# Swapping side chains on a minibinder for a DUF465 protein

A lone tyrosine sits among arginines and aliphatic side chains on the helical binding site of our target, a DUF465 domain-containing protein from Rhodobacterales. Nothing here has been made or tested; all structures and binding effects are computed.

Target: MKHSVLDRVASISARVAALNRRKADLEEEIAAEELRPAPDGLRLRQLKARKLRIRDQLARYDGVLRTLKPLAGHAAARRGGLA

Starting minibinder, 83 residues: SEEAKRRASRLAQKAIEILESPNPDWAAAKSYIREAREILEGEGKPIEPLEQIEEWLSHPTDDKEYVKALAVAIREAIDLALQ

Predicted starting complex, target first:
């Protein structure tokens, strides 16, 4: 269903926005910890691992959006019939 | 041919059913999509979205939102090739 393509694009785009906010928060936490007089190495490793997992998730979402968005345009053109 | 188009559509549907199952066999889903692409390529149809989908099927994930997006992409890519 053609609405399904647009729904998937919207859902994935919202998740990308949330993941980018989470990544920015992690970057702030990492920077703050690194500035402490005695940084906690275990916490830094855990924060950096979380950031890497978000990066990998964002890459997957970027790929599927690159596939979906052109398909949404083609689907709309087919439904129009007049374009 | 109409027979080839129907076969490609059935293969794509099988791939979607696999991906939506509890324990997806991602390799089998990829094989079905590859076969559908080869049929449609032999019919001179646009197949770039299917090539993109095959690449994503090489990287299994348990992310249900990603799988939903991929299933929609498969359906729309087949619809595009069959017009």
């Amino acid at each position: 269903m053609k609405h399904s393509v647009l729904d998937r694009v919207a859902s994935i785009s919202a998740r990308v926005a949330a993941l980018n906010r989470r990544k920015a928060d992690l970057e702030e936490e990492i920077a703050a910890e690194e500035l402490r007089p005695a940084p906690d190495g275990l916490r830094l490793r855990q924060l950096k691992a979380r950031k890497l997992r978000i990066r990998d998730q964002l890459a997957r979402y970027d790929g599927v959006l690159r596939t979906l968005k052109p398909l949404a345009g083609h689907a709309a053109a087919r439904r129009g019939g007049l374009a | 041919s109409e027979e080839a188009k129907r076969r490609a559509s059935r293969l794509a549907q099988k791939a979607i059913e696999i991906l939506e199952s509890p324990n997806p066999d991602w390799a089998a889903a990829k094989s079905y999509i590859r076969e559908a692409r080869e049929i449609l390529e032999g019919e001179g149809k646009p197949i770039e979205p299917l090539e993109q989908i095959e690449e994503w099927l090489s990287h299994p994930t348990d992310d249900k939102e990603y799988v939903k997006a991929l299933a929609v992409a498969i359906r729309e890519a087949i619809d595009l090739a069959l017009q």

The binder meets the target with helix 3, helix 4 and the loop between them, where D63 hydrogen-bonds to that tyrosine, target Y61. Each mutant is compared with the parent, the best design so far. Target residues are labelled as such; all others belong to the binder.

## 1. T61L, E76I and L80H

Within the binder, these swaps decrease predicted affinity. Loop residue L61 gains packing against target Q57 and R60. On helix 4, I76 adds contact with target L68 but cannot keep glutamate's salt bridge to target R78, while H80 trades target H74 for L71. Extra packing apparently fails to repay these losses.

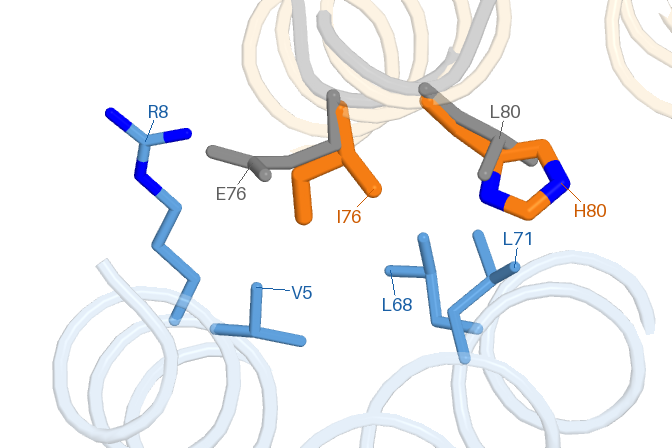
E76I and L80H near target V5, L68 and L71, with the old binder laid onto the new pose, old side chains gray, new ones orange and target residues blue. In every panel, a dashed line is a polar contact in that particular model; the description keeps to bonds found in a majority of the models.

## 2. P49Y, W56I and D79R

The predicted change in binding is an increase. On helix 3, proline reached only target L71; Y49 also covers target P70 and H74, hydrogen-bonding to the histidine. I56 gives up tryptophan's hydrogen bond to target T67 and settles against target V64. R79 packs against target R78 despite their like charges. Tyrosine's reach may help, but credit is shared, and all three swaps enter the parent.

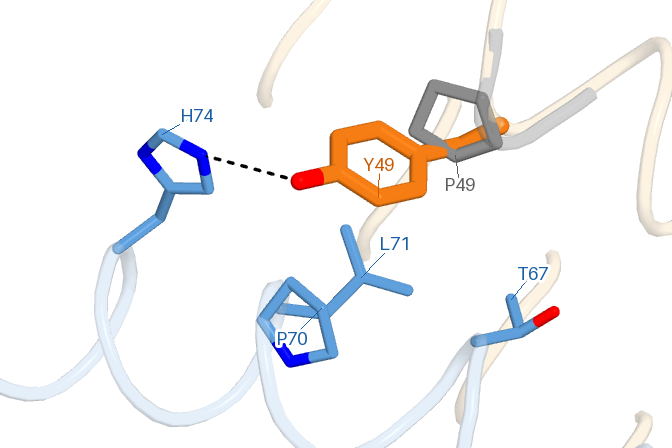
P49Y beside target P70, L71 and H74.

## 3. K68Q, E76Q and L80A

One would expect this mutant to bind far more weakly than the parent. Q68 gains a hydrogen bond to target R8, but neutral Q76 loses the salt bridge to target R78. Little A80 no longer reaches target H74, and Y49's hydrogen bond to that histidine goes too.

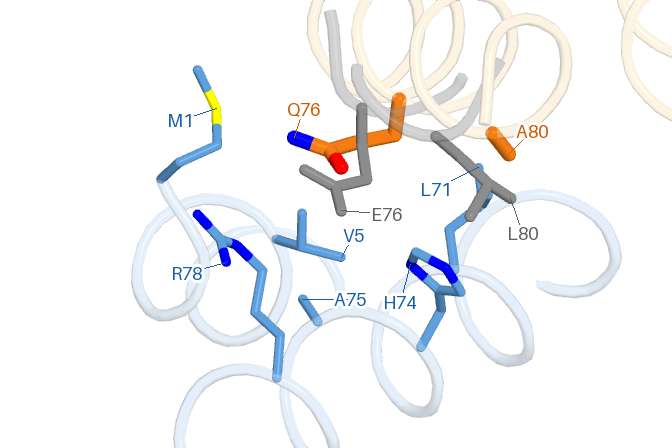
E76Q and L80A near target V5, L71, H74 and R78.

## 4. D63H and V72S

This pair registers as a large predicted regression, with no reliable pose. In the parent, D63 hydrogen-bonds to target Q57 and Y61, and V72 lies against target V5 and R8. Removing an acid from a basic neighbourhood could be costly, as could putting serine on a nonpolar patch.

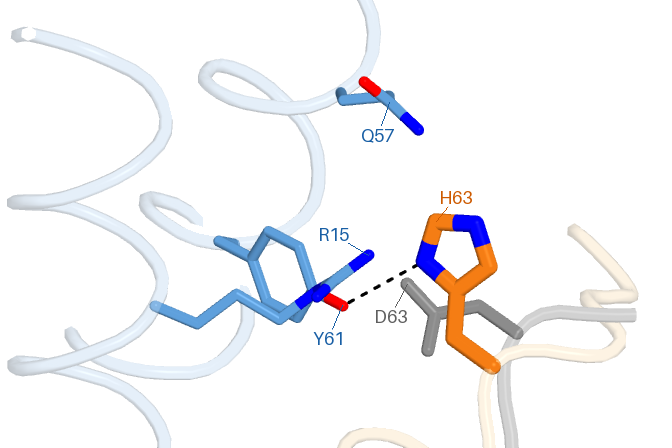
D63H near target R15, Q57 and Y61.

## 5. Y49M, I56W and K68Y

These swaps greatly weaken modelled binding. M49 touches target T67 and L71 but leaves target P70 and H74 uncovered. W56 spreads over target G63, V64 and T67, and Y68 leans on target R8, yet Q52 loses its hydrogen bond to target T67. Added bulk does not seem to replace the lost interactions.

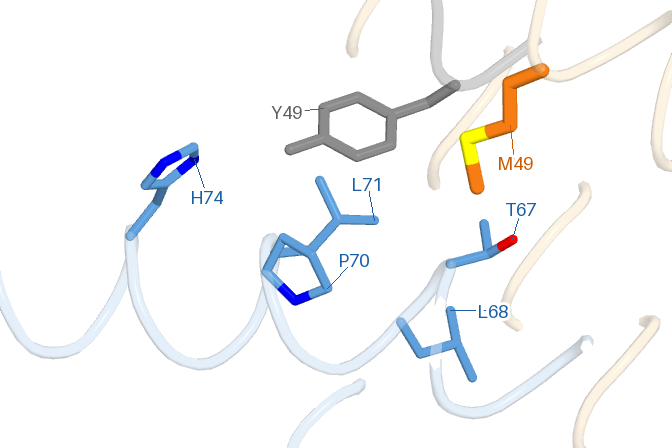
Y49M near target T67, P70, L71 and H74.

## 6. L70K, R79N and L80M

On this prediction, these helix 4 swaps make binding much weaker, and the complex cannot be placed confidently. R79 and L80 had rested against target R78 and H74, respectively. L70 has no lasting target contact, so lysine there might instead disturb the binder's own packing.

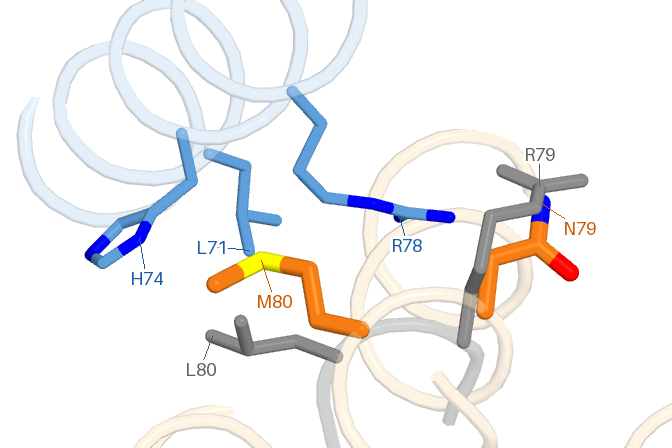
L80M and R79N near target L71, H74 and R78.

## 7. I56V, Y66E and L80H

Together, these changes sharply decrease predicted affinity and leave the pose uncertain. The parent's Y66, on helix 4, lies across target R60, Y61 and V64. Glutamate might suit the arginine, but it lacks a ring to cover the other two. The simultaneous swaps at 56 and 80 prevent assigning blame.

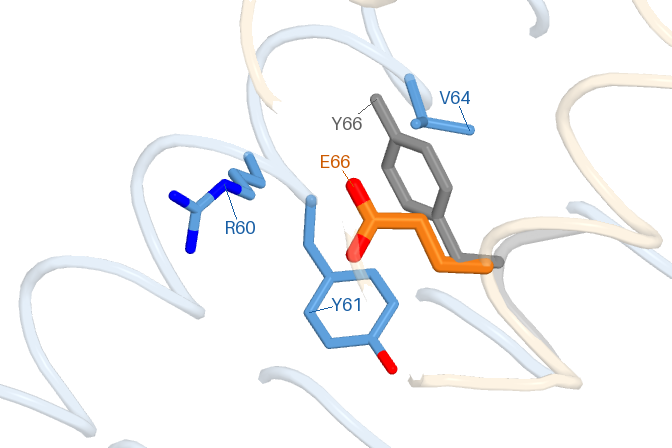
Y66E beside target R60, Y61 and V64.

## 8. Y49V, K68W and Q83E

Here the computed change is a large decrease in binding. V49 retains only target L71, while I56 loses target V64 and the loop's backbone hydrogen bonds to target R60 disappear. W68 and terminal E83 merely graze target R8 and R78, like the residues they replace, offering little compensation.

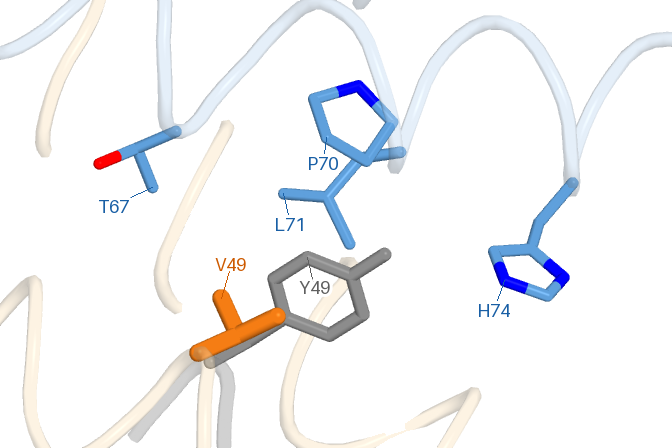
Y49V near target P70, L71 and H74.

## 9. I56V, E76N and L80V

This mutant is expected to bind far less tightly, and no dependable pose emerges. Each swap shortens a side chain that met the target: I56 at target V64, E76 at target V5, L71 and R78, and L80 at target H74. Asparagine also removes the charge needed for a salt bridge.

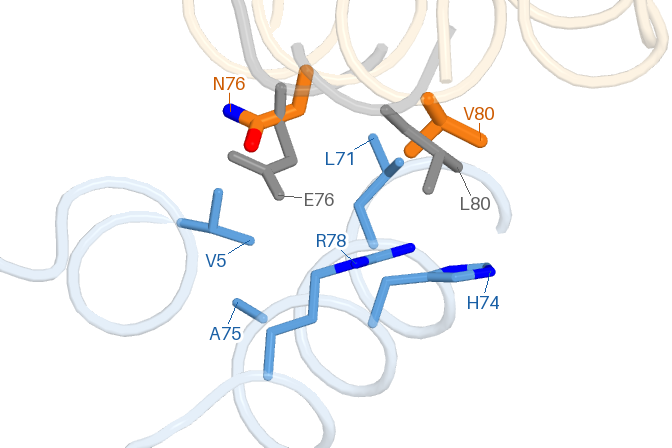
E76N and L80V near target V5, L71, H74 and R78.

## 10. Y66A, K68R and E76D

Against the parent, this trio is a major predicted regression, without a trustworthy pose. K68R conserves charge at a marginal contact, but alanine removes the ring lying on target R60, Y61 and V64. Aspartate stays acidic, though it may be too short to span target V5, L71 and R78.

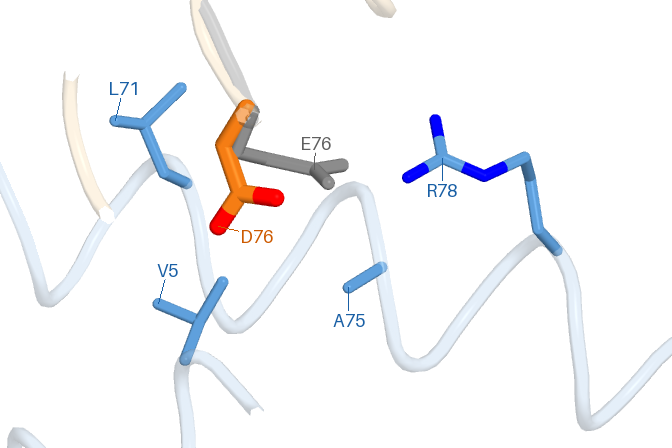
E76D near target V5, L71 and R78, with the mutant laid onto the parent's pose.

## 11. Y66H and E76D

This pair also greatly weakens predicted binding, again leaving the pose unresolved. Histidine offers a smaller, more polar ring to the patch around target V64, and aspartate has less reach toward target R78. Keeping a ring and a charge is not enough here, although either swap could be responsible.

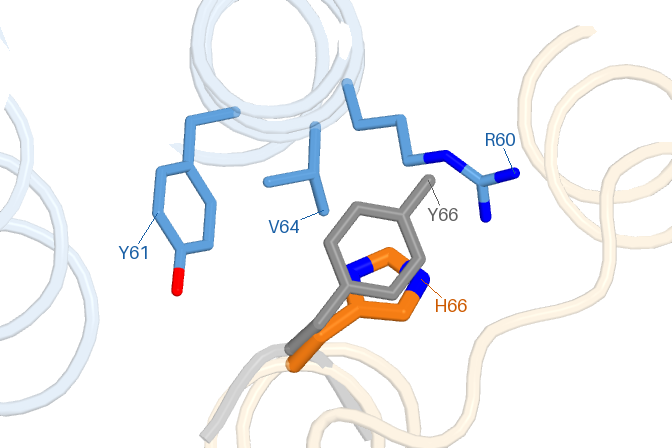
Y66H near target R60, Y61 and V64, with the mutant laid onto the parent's pose.

## 12. T61E and V72I

On this prediction, these swaps leave binding about the same. E61 forms a salt bridge with target R60, but the loop loses its backbone hydrogen bonds to that arginine, and D63 lets go of target Q57. I72 keeps valine's contacts with target V5 and R8. Gains and losses may cancel, and the parent stays.

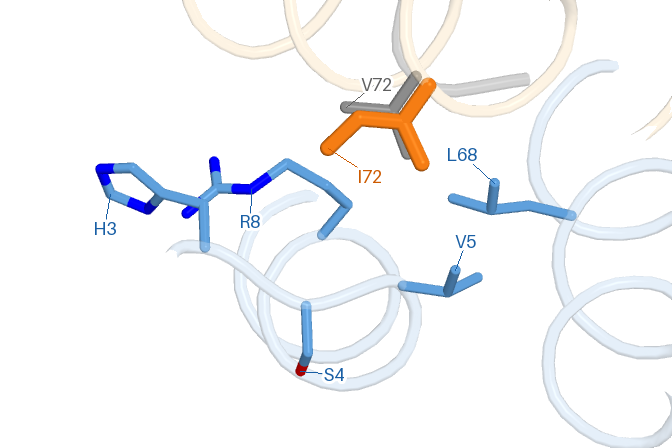
V72I beside target V5 and R8.

## 13. Y49P and V72S

Within the binder, these changes decrease modelled affinity steeply. P49 keeps target L71 but loses target P70 and H74. S72 hydrogen-bonds to the backbone of target H3 while giving up target V5, so the new polar bond comes at the price of nonpolar packing.

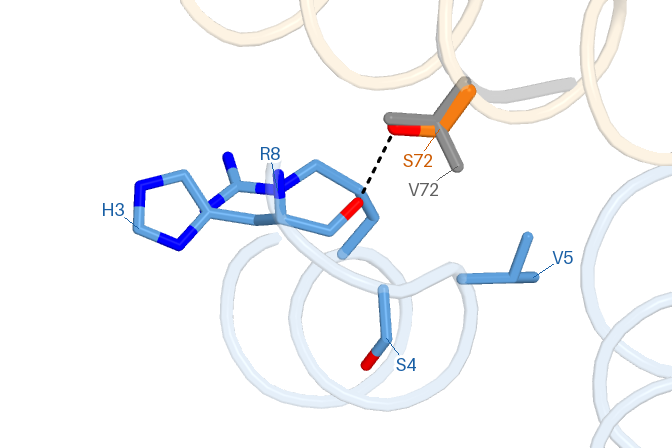
V72S near target H3, V5 and R8.

## 14. Y49P and R79D

The predicted effect of these two reversions is a decrease in binding. P49 again reaches only target L71, and D79 makes no stable contact despite the positive target R78 nearby. The drop is smaller than in mutant 13, which shares Y49P, suggesting that V72S costs more than R79D.

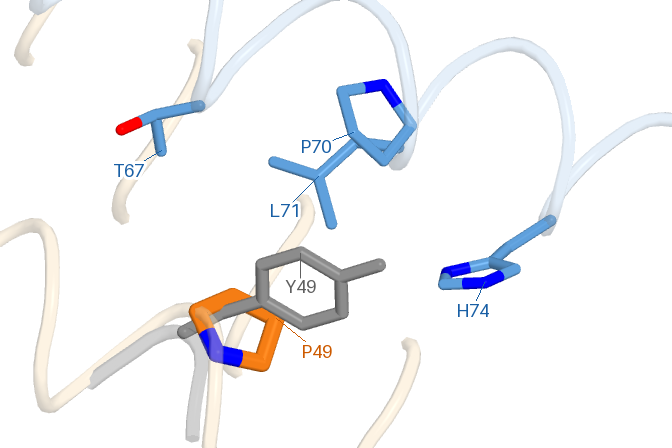
Y49P near target P70, L71 and H74.

## 15. H59L, V72W and A73F

One would expect this mutant to bind much more weakly; its pose is unreliable. H59 had bonded to target R60 through its backbone. On helix 4, large rings replace V72, which faces target V5 and R8, and A73, which skims target T67, L68 and L71. Crowding is a plausible explanation.

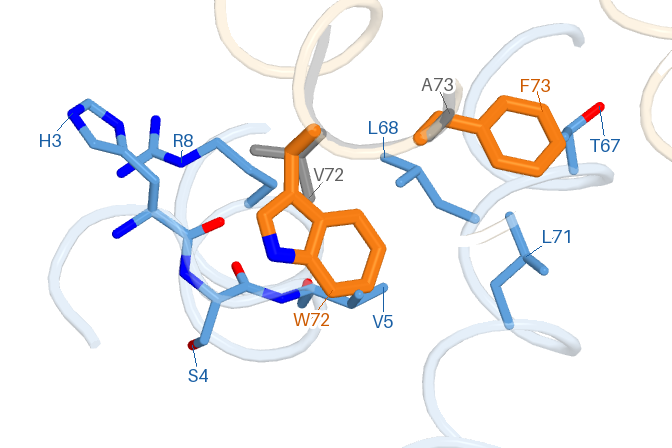
V72W and A73F near target V5, R8, L68 and L71, with the mutant laid onto the parent's pose.

## 16. I56V and Q83H

This pair comes out as a large predicted regression. One carbon shorter than isoleucine, V56 loses target V64, and P60's backbone hydrogen bond to target R60 also goes. H83 only brushes target R78, as glutamine did, so position 56 is the likelier cause.

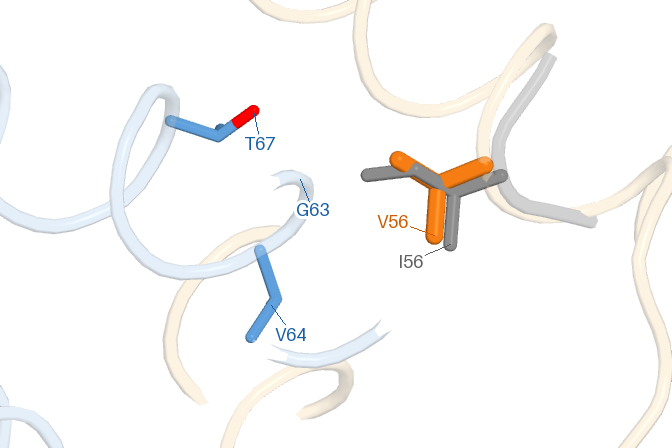
I56V near target G63, V64 and T67.

## 17. H59D and L80F

These swaps improve predicted binding. In the loop, D59 replaces a backbone hydrogen bond to target R60 with a salt bridge. F80 keeps leucine's contact with target H74, now setting a ring against a ring, while R79 ceases to pack against target R78. Either swap could supply the gain, and both join the parent.

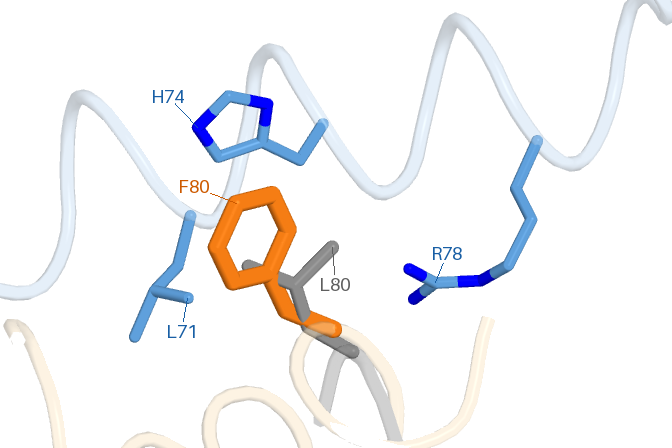
L80F near target L71, H74 and R78.

## 18. E65K, Y66W and K68E

On this prediction, these helix 4 swaps make binding far weaker. K65 forfeits glutamate's salt bridge to target R8, hydrogen bond to target S11 and packing against target R15. E68 makes its own bridge to target R8, and W66 keeps tyrosine's partners while bonding to the backbone of target R60. Lysine between two arginines is the leading suspect.

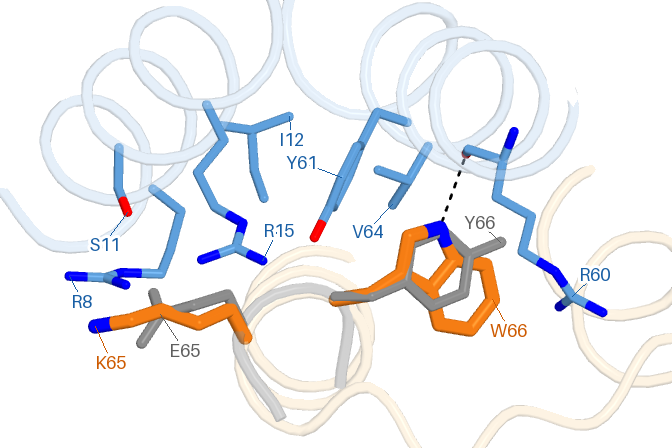
Y66W and E65K near target R8, S11, R15, R60, Y61 and V64.

## 19. Y49P and E76N

These changes greatly decrease predicted affinity, and the binder adopts a different pose. P49 now lies against target G63, V64 and T67, while N76 touches target T67 instead of V5, L71 and R78. Losing both the tyrosine's contacts and the salt bridge may be what lets the binder shift.

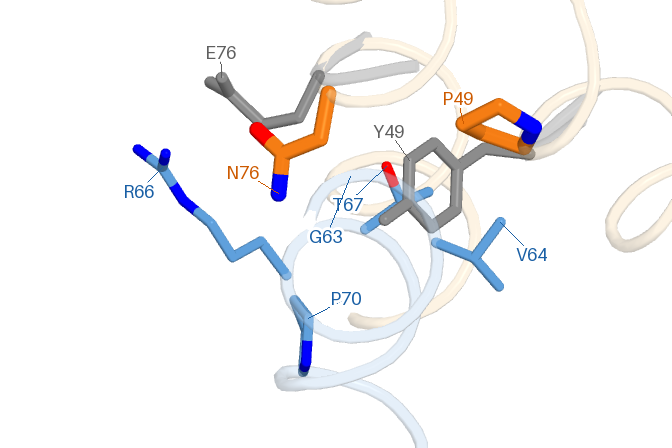
Y49P and E76N near target G63, V64 and T67, with the old binder laid onto the new pose.

## What this target wants

The best design is mutant 17, carrying P49Y, W56I, H59D, D79R and L80F. It has a confidently modelled interface and is predicted to bind far better than the start.

Final sequence: SEEAKRRASRLAQKAIEILESPNPDWAAAKSYIREAREILEGEGKPIEYLEQIEEILSDPTDDKEYVKALAVAIREAIRFALQ

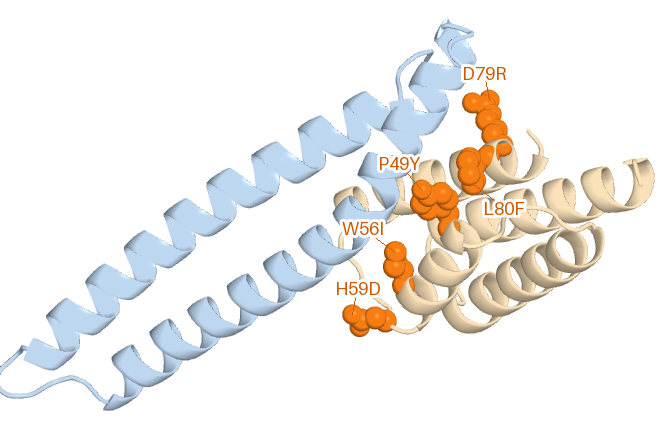
The final complex, with the target pale blue, the binder pale orange and side chains that differ from the start as orange spheres.

The predictions favor nonpolar packing bordered by acids, although swaps always came in groups, so individual preferences are inferred. Y49 and F80 supply rings around target H74, while I56 and Y66 cover target V64. Position 72 suits valine or isoleucine against target V5, and the alanines at 69 and 73 fit against target I12 and L68.

D59, E65 and E76 pair with target R60, R8 and R78, respectively, while Q52 and D63 hydrogen-bond to target T67 and Y61. The predictions argue against shrinking the side chains at 49, 56, 66 or 80, shortening or neutralizing E76, reversing the charge at 65, and placing serine at 72 or large rings at 72 and 73.